Interviewer: The target is the mannitol-specific phosphotransferase enzyme IIA component from Mycoplasma.

Target sequence: MLETKNIYKKIYLNKTFNSKQECLDYLKELLKQENVSLEYIDSINKREEDCSFNIGSKIAIPHGIYEGMLSLKNSLIVVIHLQKPLIWDNSEVQLVIGLALKQEDQIDMLQNIAINAMNDDLFNDLLKNPTIDKVISFCTKQ

Starting nanobody, numbered sequentially along the chain: DVQLQESGGGLVQAGGSLRLSCAASGSSFFIFSYGWWRQAPGKEREFVARIFLGVLINLADSVKGRFTISIDSAENTLALQMNRLKPEDTAVYYCFADNFGSYWGQGTQVTVSS

Predicted complex (target, then binder):
């Protein structure tokens, strides 16, 4: 049996939304389809109200509050590429990475996102010409 | 639980500078994002600056070119350097931390006189 080091990635390209909340509602439904606990999913909006999921560099990282906890066998990210940038509070977002991570996967995944977001040329190419392989590469160790 | 302690607020004349600090304690959990928010009298709390994993920086448009966010690795403190201060920067400034929970400091008053 393999250890639970694999992070499941569900990737949706070229989506369009009229608002932050419409995008978050879409994400929450995708998380429900993946059997993420309703308690975790229901906490997402409250968490966003405390501090925006927009981390700059056109990226948002929606997540719930881990009190009340995930019961997944494997960690999951749901990546939504936006066809057009969406104003998310005070700046544009074009890549939305919903996080449902077991504690042991959190540091590495967040580090991957941060490091790869600093590569402007590759990231801008991903946003302009999205493919599943480019998104996977963006979310994995380099 | 994470506890946040701000310091460095005060009264300064327009055009002056202040440096705010925020020390985090009590946490055994990984903190991946730190930020500064402010609330002026009669206004809603507004975003000022954020630093993600010590490397990705986001600043509100109203403070770009004047404010700098950083983490002092020697003291493990979040800092906000505020230069060319204006009366509209007058507010209570709050430190924020994220470890998949939300933590706010008590706030520190910054007053910019004309």
């Amino acid at each position: 049996m393999l250890e639970t080091k694999n992070i499941y990635k569900k990737i949706y390209l070229n989506k369009t939304f009229n608002s932050k909340q419409e995008c978050l509602d879409y994400l929450k439904e995708l998380l429900k389809q993946e059997n993420v606990s309703l308690e975790y999913i229901d906490s997402i909006n409250k968490r966003e109200e405390d501090c925006s999921f927009n981390i700059g560099s056109k990226i948002a990282i929606p997540h719930g509050i881990y009190e009340g906890m995930l019961s997944l066998k494997n960690s999951l990210i749901v990546v939504i590429h936006l066809q057009k940038p969406l104003i998310w509070d005070n700046s544009e977002v074009q890549l939305v990475i919903g996080l449902a991570l077991k504690q042991e996967d959190q540091i590495d995944m967040l580090q991957n996102i941060a490091i790869n977001a600093m590569n402007d040329d590759l990231f801008n190419d991903l946003l302009k010409n999205p493919t599943i392989d480019k998104v996977i590469s963006f979310c994995t160790k380099q | 639980d994470v506890q946040l302690q701000e310091s460095g607020g005060g009264l300064v004349q327009a055009g002056g500078s202040l440096r705010l600090s925020c020390a985090a304690s009590g946490s055994s959990f990984f903190i991946f994002s730190y930020g500064w928010w402010r609330q002026a009298p009669g206004k809603e709390r507004e975003f000022v600056a954020r630093i993600f994993l010590g490397v990705l920086i986001n600043l509100a448009d109203s403070v770009k070119g004047r404010f700098t966010i950083s983490i002092d690795s020697a003291e493990n403190t979040l800092a906000l350097q505020m230069n060319r201060l204006k009366p509209e920067d007058t507010a209570v400034y709050y430190c924020f931390a994220d470890n998949f929970g939300s933590y706010w400091g008590q706030g520190t008053q910054v007053t910019v006189s004309s």

Designer: Every structure and binding outcome here comes from a prediction model, not from an assay.

Interviewer: The first trial is F100L. In the binder's CDR3, F100 rests against the target's H63, L99, Q106 and L110. Would leucine strengthen the grip?

Designer: No, the predicted grip weakens, so the starting design remains the baseline. The model cannot place the variant reliably. Leucine is hydrophobic too, but may cover less of this surface than a flat ring.

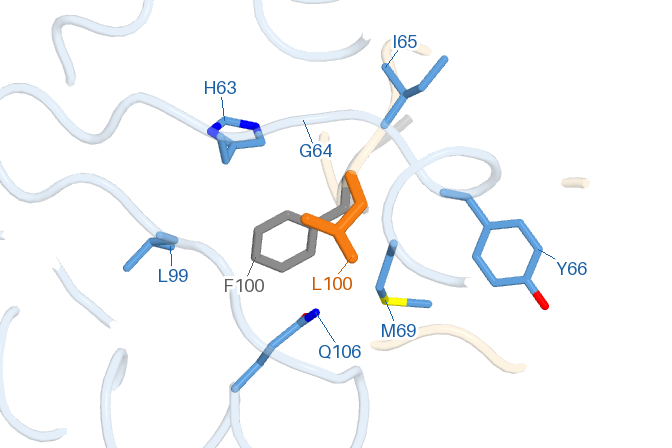
F100L near the target's H63, L99 and Q106, with the old side chain gray, the new one orange and target residues blue. Here and below, any dashes link polar atoms that lie close in one sampled model; the text goes by what most predictions agree on, which may be fewer bonds.

Interviewer: Next, F100L comes with D98E. The binder's D98 forms a salt bridge with the target's R47 and a hydrogen bond to H63. True or false: this pair binds about as well as the baseline?

Designer: False; it is predicted to bind far worse and is dropped. Its placement is uncertain. Glutamate keeps the charge but reaches farther, which may fit poorly alongside the smaller leucine.

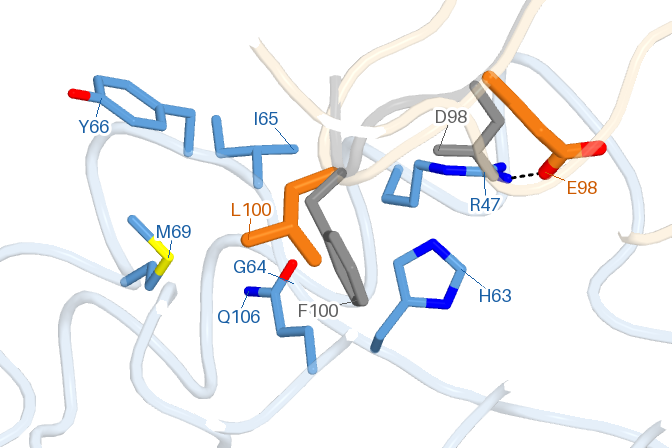
F100L and D98E with the target's R47, H63 and Q106.

Interviewer: The binder's F52, in CDR2, sits among the target's I55, I61, L110 and A114. Is the F52W version a better binder?

Designer: No, a poorer one in the prediction, and the baseline stands. There is no dependable structure to inspect, but tryptophan may be too bulky for this hydrophobic patch.

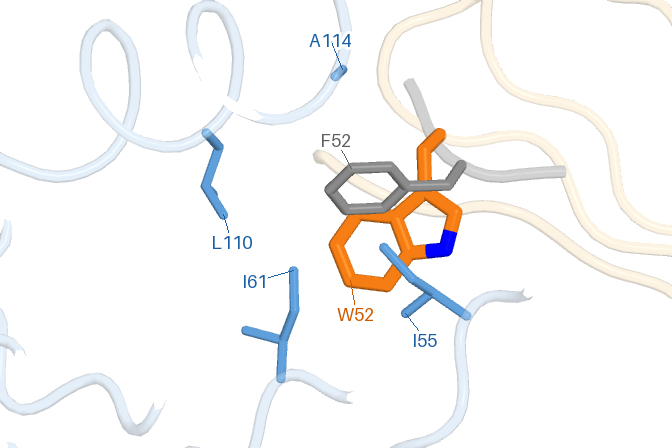
F52W among the target's I55, I61, L110 and A114.

Interviewer: Also in CDR2, N58 only grazes the target's loop at I55 and G56. Does N58I make a better binder?

Designer: No, the model expects a worse one, so asparagine stays. The binding geometry is unresolved. A branched, nonpolar side chain may be ill suited to the loop's polar backbone.

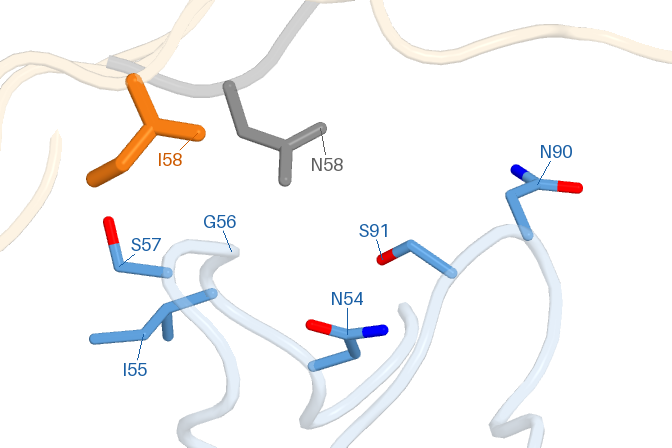
N58I beside the target's I55, G56 and S91.

Interviewer: Now L53Y, V55L and S102D together. In CDR2, L53 contacts the target's L110, Q111 and A114, and V55 touches M118. In CDR3, S102 packs against and hydrogen-bonds to the target's D50. Does binding improve or worsen?

Designer: Predicted binding worsens greatly, and none is kept. The model finds no convincing arrangement. Aspartate beside the target's D50 could cause repulsion, though the other swaps may share the blame.

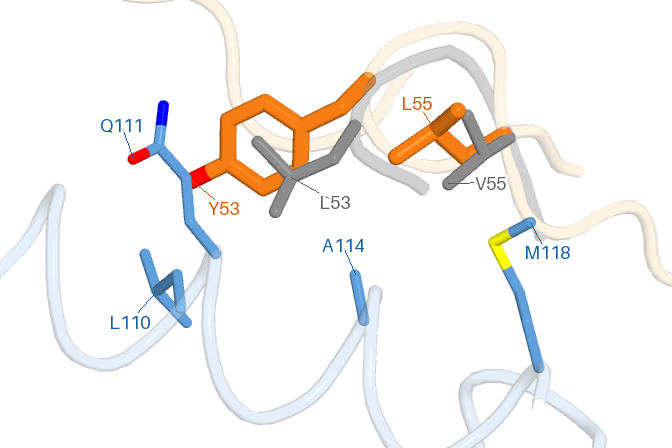
V55L and L53Y, overlaid on the baseline's pose, by the target's L110, Q111, A114 and M118.

Interviewer: Take N58H, D98E and S102L. The old residues respectively brush the target's I55 and G56, bond to R47 and H63, and bond to D50. Would these swaps tighten the hold?

Designer: Yes, predicted binding strengthens, and this becomes the baseline. The binder's H58 lies against the target's I55 and G56 and hydrogen-bonds to S91. E98 keeps the salt bridge and packs along the target's R47, though it loses H63, while L102 covers R47, D50 and C51.

Elsewhere, the binder's F30 gains the target's L110 as F100 loses it, R50 reaches the target's I55, and N99's backbone bonds to R47. Fuller packing probably helps, but no single swap can take the credit. Evidently glutamate at 98 is acceptable in this company.

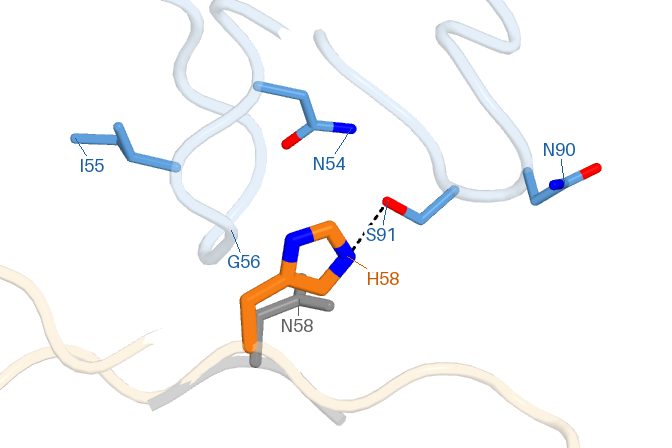
N58H beside the target's I55, G56 and S91.

Interviewer: In CDR1, F32 leans on the target's I61 and L110. I claim F32Y and the baseline bind about equally. True or false?

Designer: True, they are computed to be about equal, and F32 stays. Tyrosine keeps that packing and adds hydrogen bonds to the target's R47 and H63, while the binder's L56 loses A114. The new bonds may only repay the cost of taking the hydroxyl out of water.

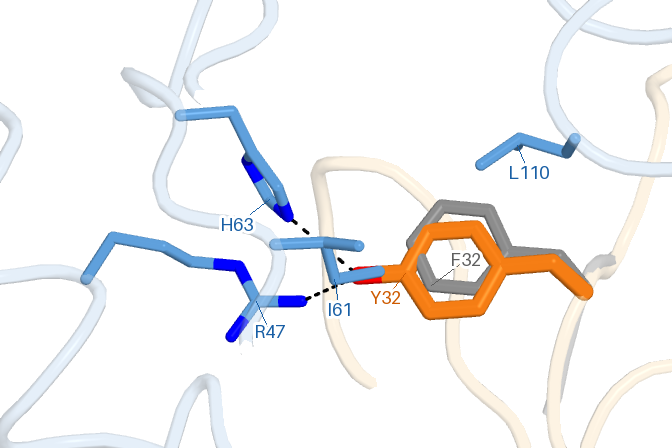
F32Y with the target's R47, I61, H63 and L110.

Interviewer: What about F32V with F100P? The binder's F32 touches the target's I61 and L110, while F100 now contacts H63 and Q106 and bonds to R47 through its backbone. Is this version better?

Designer: No, it is expected to be far poorer, so we discard it. No trustworthy complex emerges. Both rings are gone, and proline restricts the backbone, which may distort CDR3.

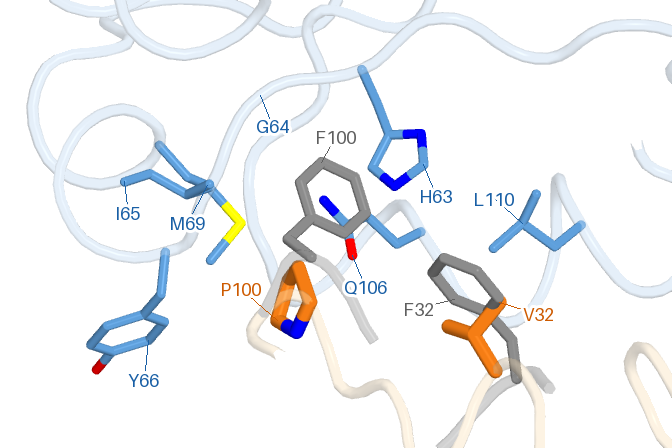
F100P and F32V near the target's H63, Q106 and L110.

Interviewer: Back in CDR2, V55 meets the target's M118, and L56 meets A114 and A117. Do V55L and L56W make a better binder?

Designer: No, a worse one by prediction, and both are left behind. The binder's L55 still meets M118. W56 adds the target's I55, S57 and I59, with a hydrogen bond to S57. But the binder's F30, F32 and L53 lose the target's L110, I61 and A114, respectively. The extra bulk may nudge the binder off its central contacts.

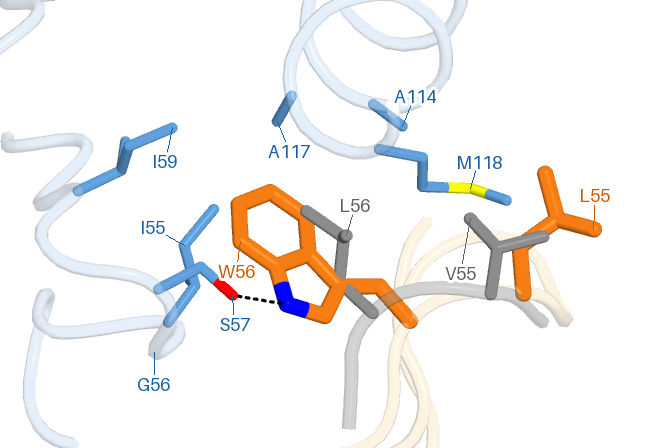
L56W and V55L with the target's I55, S57, I59, A114, A117 and M118.

Interviewer: Next are F30L, F32L and N99I. The CDR1 rings cover the target's I107, L110 and I61, and N99's backbone bonds to R47. Does this help or hurt?

Designer: It hurts predicted binding badly, and the baseline holds. The fit is too uncertain to read. Shrinking both rings may leave gaps, but N99I could also contribute.

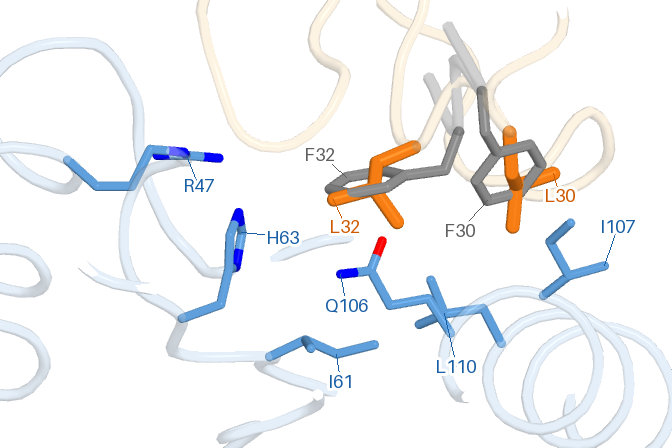
F30L and F32L near the target's I61, I107 and L110.

Interviewer: Consider F30H, R50F and F52Y. F30 touches the target's I107 and L110, and F52 fills the patch around I61. The binder's R50 contacts I55 and hydrogen-bonds to the target's backbone at S52 and N54. Would these strengthen the grip?

Designer: No, the modelled grip is much weaker, so none carries forward. The model settles on no clear orientation. Phenylalanine cannot make arginine's hydrogen bonds, and the other swaps bring polar groups to hydrophobic surfaces; any of these could matter.

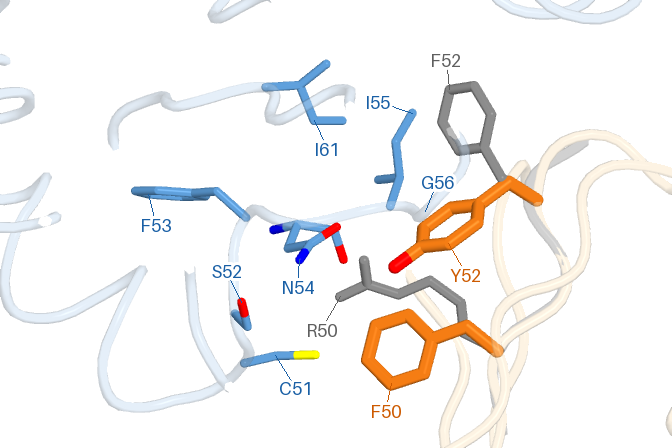
F52Y and R50F, overlaid on the baseline's pose, by the target's S52, N54, I55 and I61.

Interviewer: The binder's L53 lies against the target's helical L110, Q111 and A114. True or false: L53P binds about as well as the baseline?

Designer: False; predicted binding is far worse, and the swap is rejected. The docking is unreliable, but proline has less reach and could bend CDR2 out of shape.

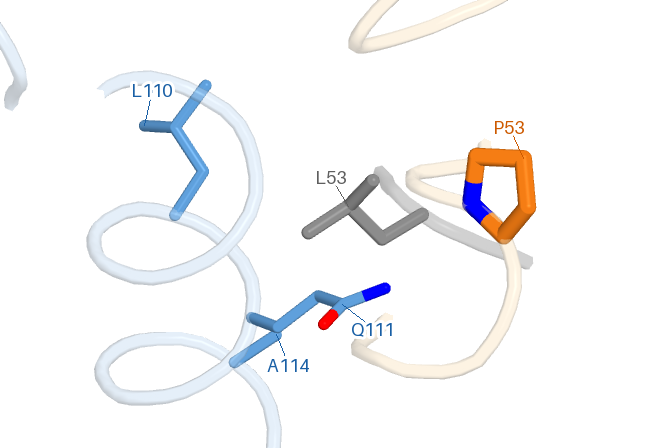
L53P, overlaid on the baseline's pose, by the target's L110, Q111 and A114.

Interviewer: F100 has its ring on the target's H63 and Q106 and its backbone bonded to R47. Is F100I a better binder?

Designer: No, the model rates it far poorer and cannot position it with confidence. F100 stays. Isoleucine branches right beside the backbone, which may suit this loop even less than leucine's shape does.

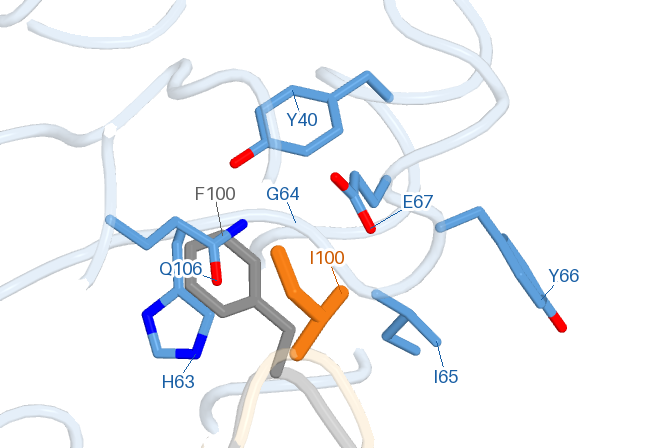
F100I near the target's H63, Y66 and Q106.

Interviewer: Does L53M, replacing the leucine against the target's L110, Q111 and A114, make a better binder?

Designer: Yes, a far better one in the prediction, and it becomes the baseline. Methionine touches the same target residues, so the contacts alone don't explain the gain. Its flexible, unbranched chain may fit the helix more closely.

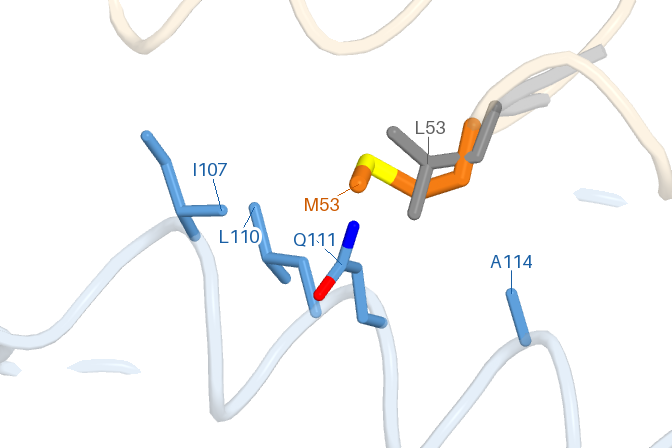
L53M against the target's L110, Q111 and A114.

Interviewer: Now F52T, F100T and G101L. F52 occupies its hydrophobic patch. In this baseline, F100 contacts the target's Y40, H63, Y66, E67, L99 and Q106, plus R47 through its backbone. G101 shares a backbone hydrogen bond with the target's I65. Is binding improved or worsened?

Designer: Greatly worsened, the model predicts, so we keep the baseline. No credible binding mode appears. Threonines probably leave both aromatic sites underfilled, and leucine may not fit where glycine approaches the target so closely.

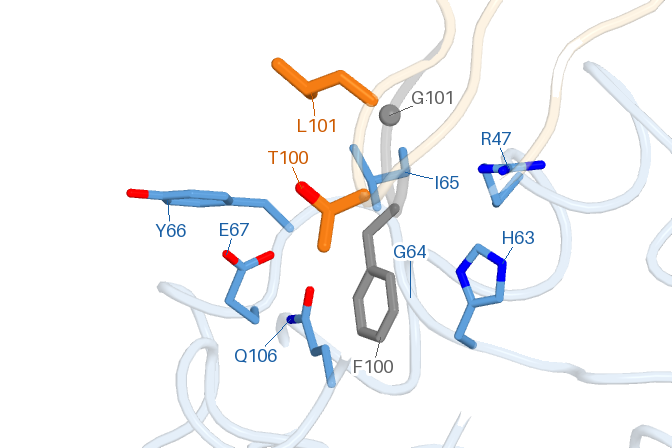
F100T and G101L, overlaid on the baseline's pose, by the target's H63, I65 and Y66.

Interviewer: Within CDR3, take E98S, F100S and L102I. E98 pairs with the target's R47, F100 lies by H63 and Y66, and L102 covers R47, D50 and C51. Would these firm up binding?

Designer: No, expected binding falls sharply, and all are dropped. The structure is doubtful. Losing the charge pair and the ring together is a plausible cause, while isoleucine's part is unknown.

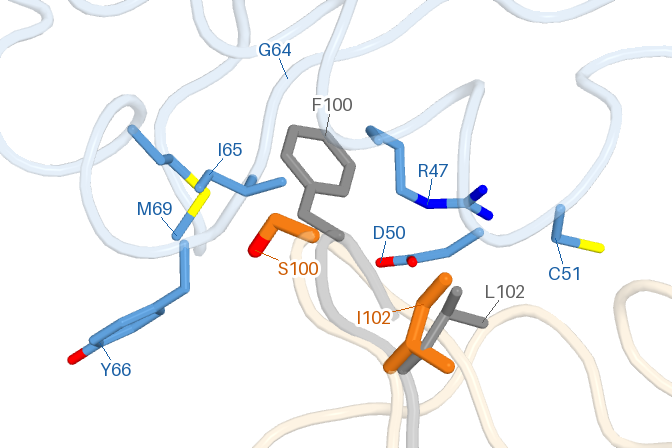
F100S and L102I near the target's R47, D50, C51 and Y66.

Interviewer: F29, in CDR1, has no consistent contact with the target, while the binder's V55 touches M118. I claim F29S with V55R leaves binding about equal. True or false?

Designer: False; predicted binding is better, giving a new baseline. S29 still has no lasting contact. R55 stretches across the target's A114, I115 and M118, while the binder's F100 loses E67. Arginine's long hydrocarbon stem may add useful packing, although an indirect effect of F29S cannot be excluded.

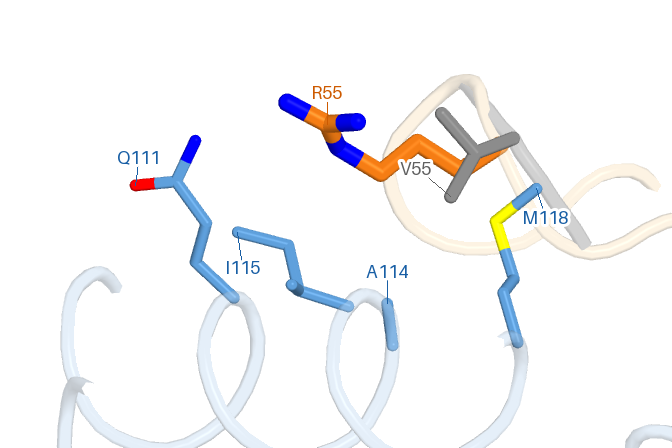
V55R along the target's A114, I115 and M118.

Interviewer: Then F30R, N99S and F100L. F30 touches the target's Q106, I107 and L110. F100 contacts Y40, H63, Y66, L99 and Q106, and both it and N99 bond to the target's R47 through their backbones. Is this a better binder?

Designer: No, they are on par in the prediction, so the baseline stays. The binder's R30 trades its old packing for the target's Q103 and a salt bridge with E67. L100 contacts the target's H63, I65, E67 and Q106, and both backbone bonds to R47 survive. The binder's H58 gains a bond to the target's N54 backbone, while G101 loses its bond to I65. Gains and losses may cancel. Leucine at 100, unfavorable earlier, is tolerated in this setting.

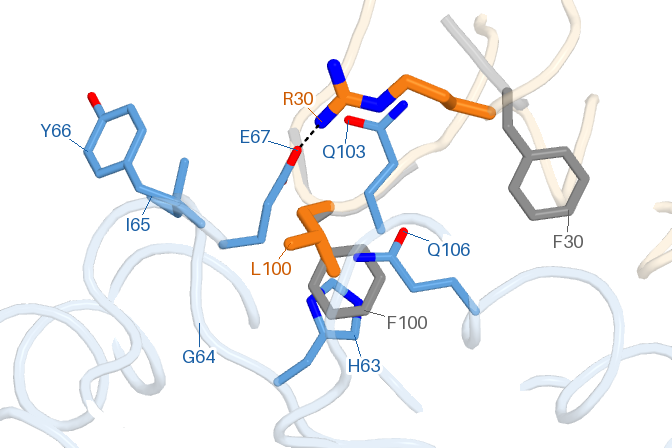
F100L and F30R with the target's H63, I65, E67, Q103 and Q106.

Interviewer: Which design comes out best overall?

Designer: The one carrying F29S, L53M, V55R, N58H, D98E and S102L. It is predicted to bind far better than the start, with a confidently modelled interface.

Its sequence is: DVQLQESGGGLVQAGGSLRLSCAASGSSSFIFSYGWWRQAPGKEREFVARIFMGRLIHLADSVKGRFTISIDSAENTLALQMNRLKPEDTAVYYCFAENFGLYWGQGTQVTVSS

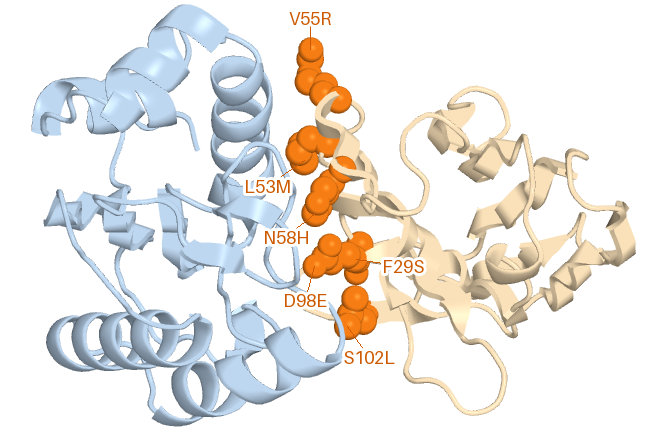
The final complex, with the target pale blue, the binder pale orange and side chains that differ from the start as orange spheres.

Interviewer: So what does this target want from a binder?

Designer: The predictions favor hydrophobic cover over the target's I55, I61, I107, L110 and A114, supplied by phenylalanines at binder positions 30, 32 and 52 and a flexible methionine at 53. That methionine is the clearest individual gain. Phenylalanine at 100 suits the area around the target's H63 and Y66.

Around this core, they favor an acidic residue at 98 facing the target's R47, arginine at 50 bonding to the target's loop backbone, and glycine at 101 beside I65. Histidine at 58, leucine at 102 and arginine at 55 extend the interface, though each is supported only in combination.

They disfavor proline at 53, tryptophan at 52, and isoleucine at 58 or 100. Combinations that shrink several aromatic residues, enlarge 55 and 56 together, or put an acid beside the target's D50 also fare poorly. Extra contacts are no guarantee, especially when they cost the packing already in place.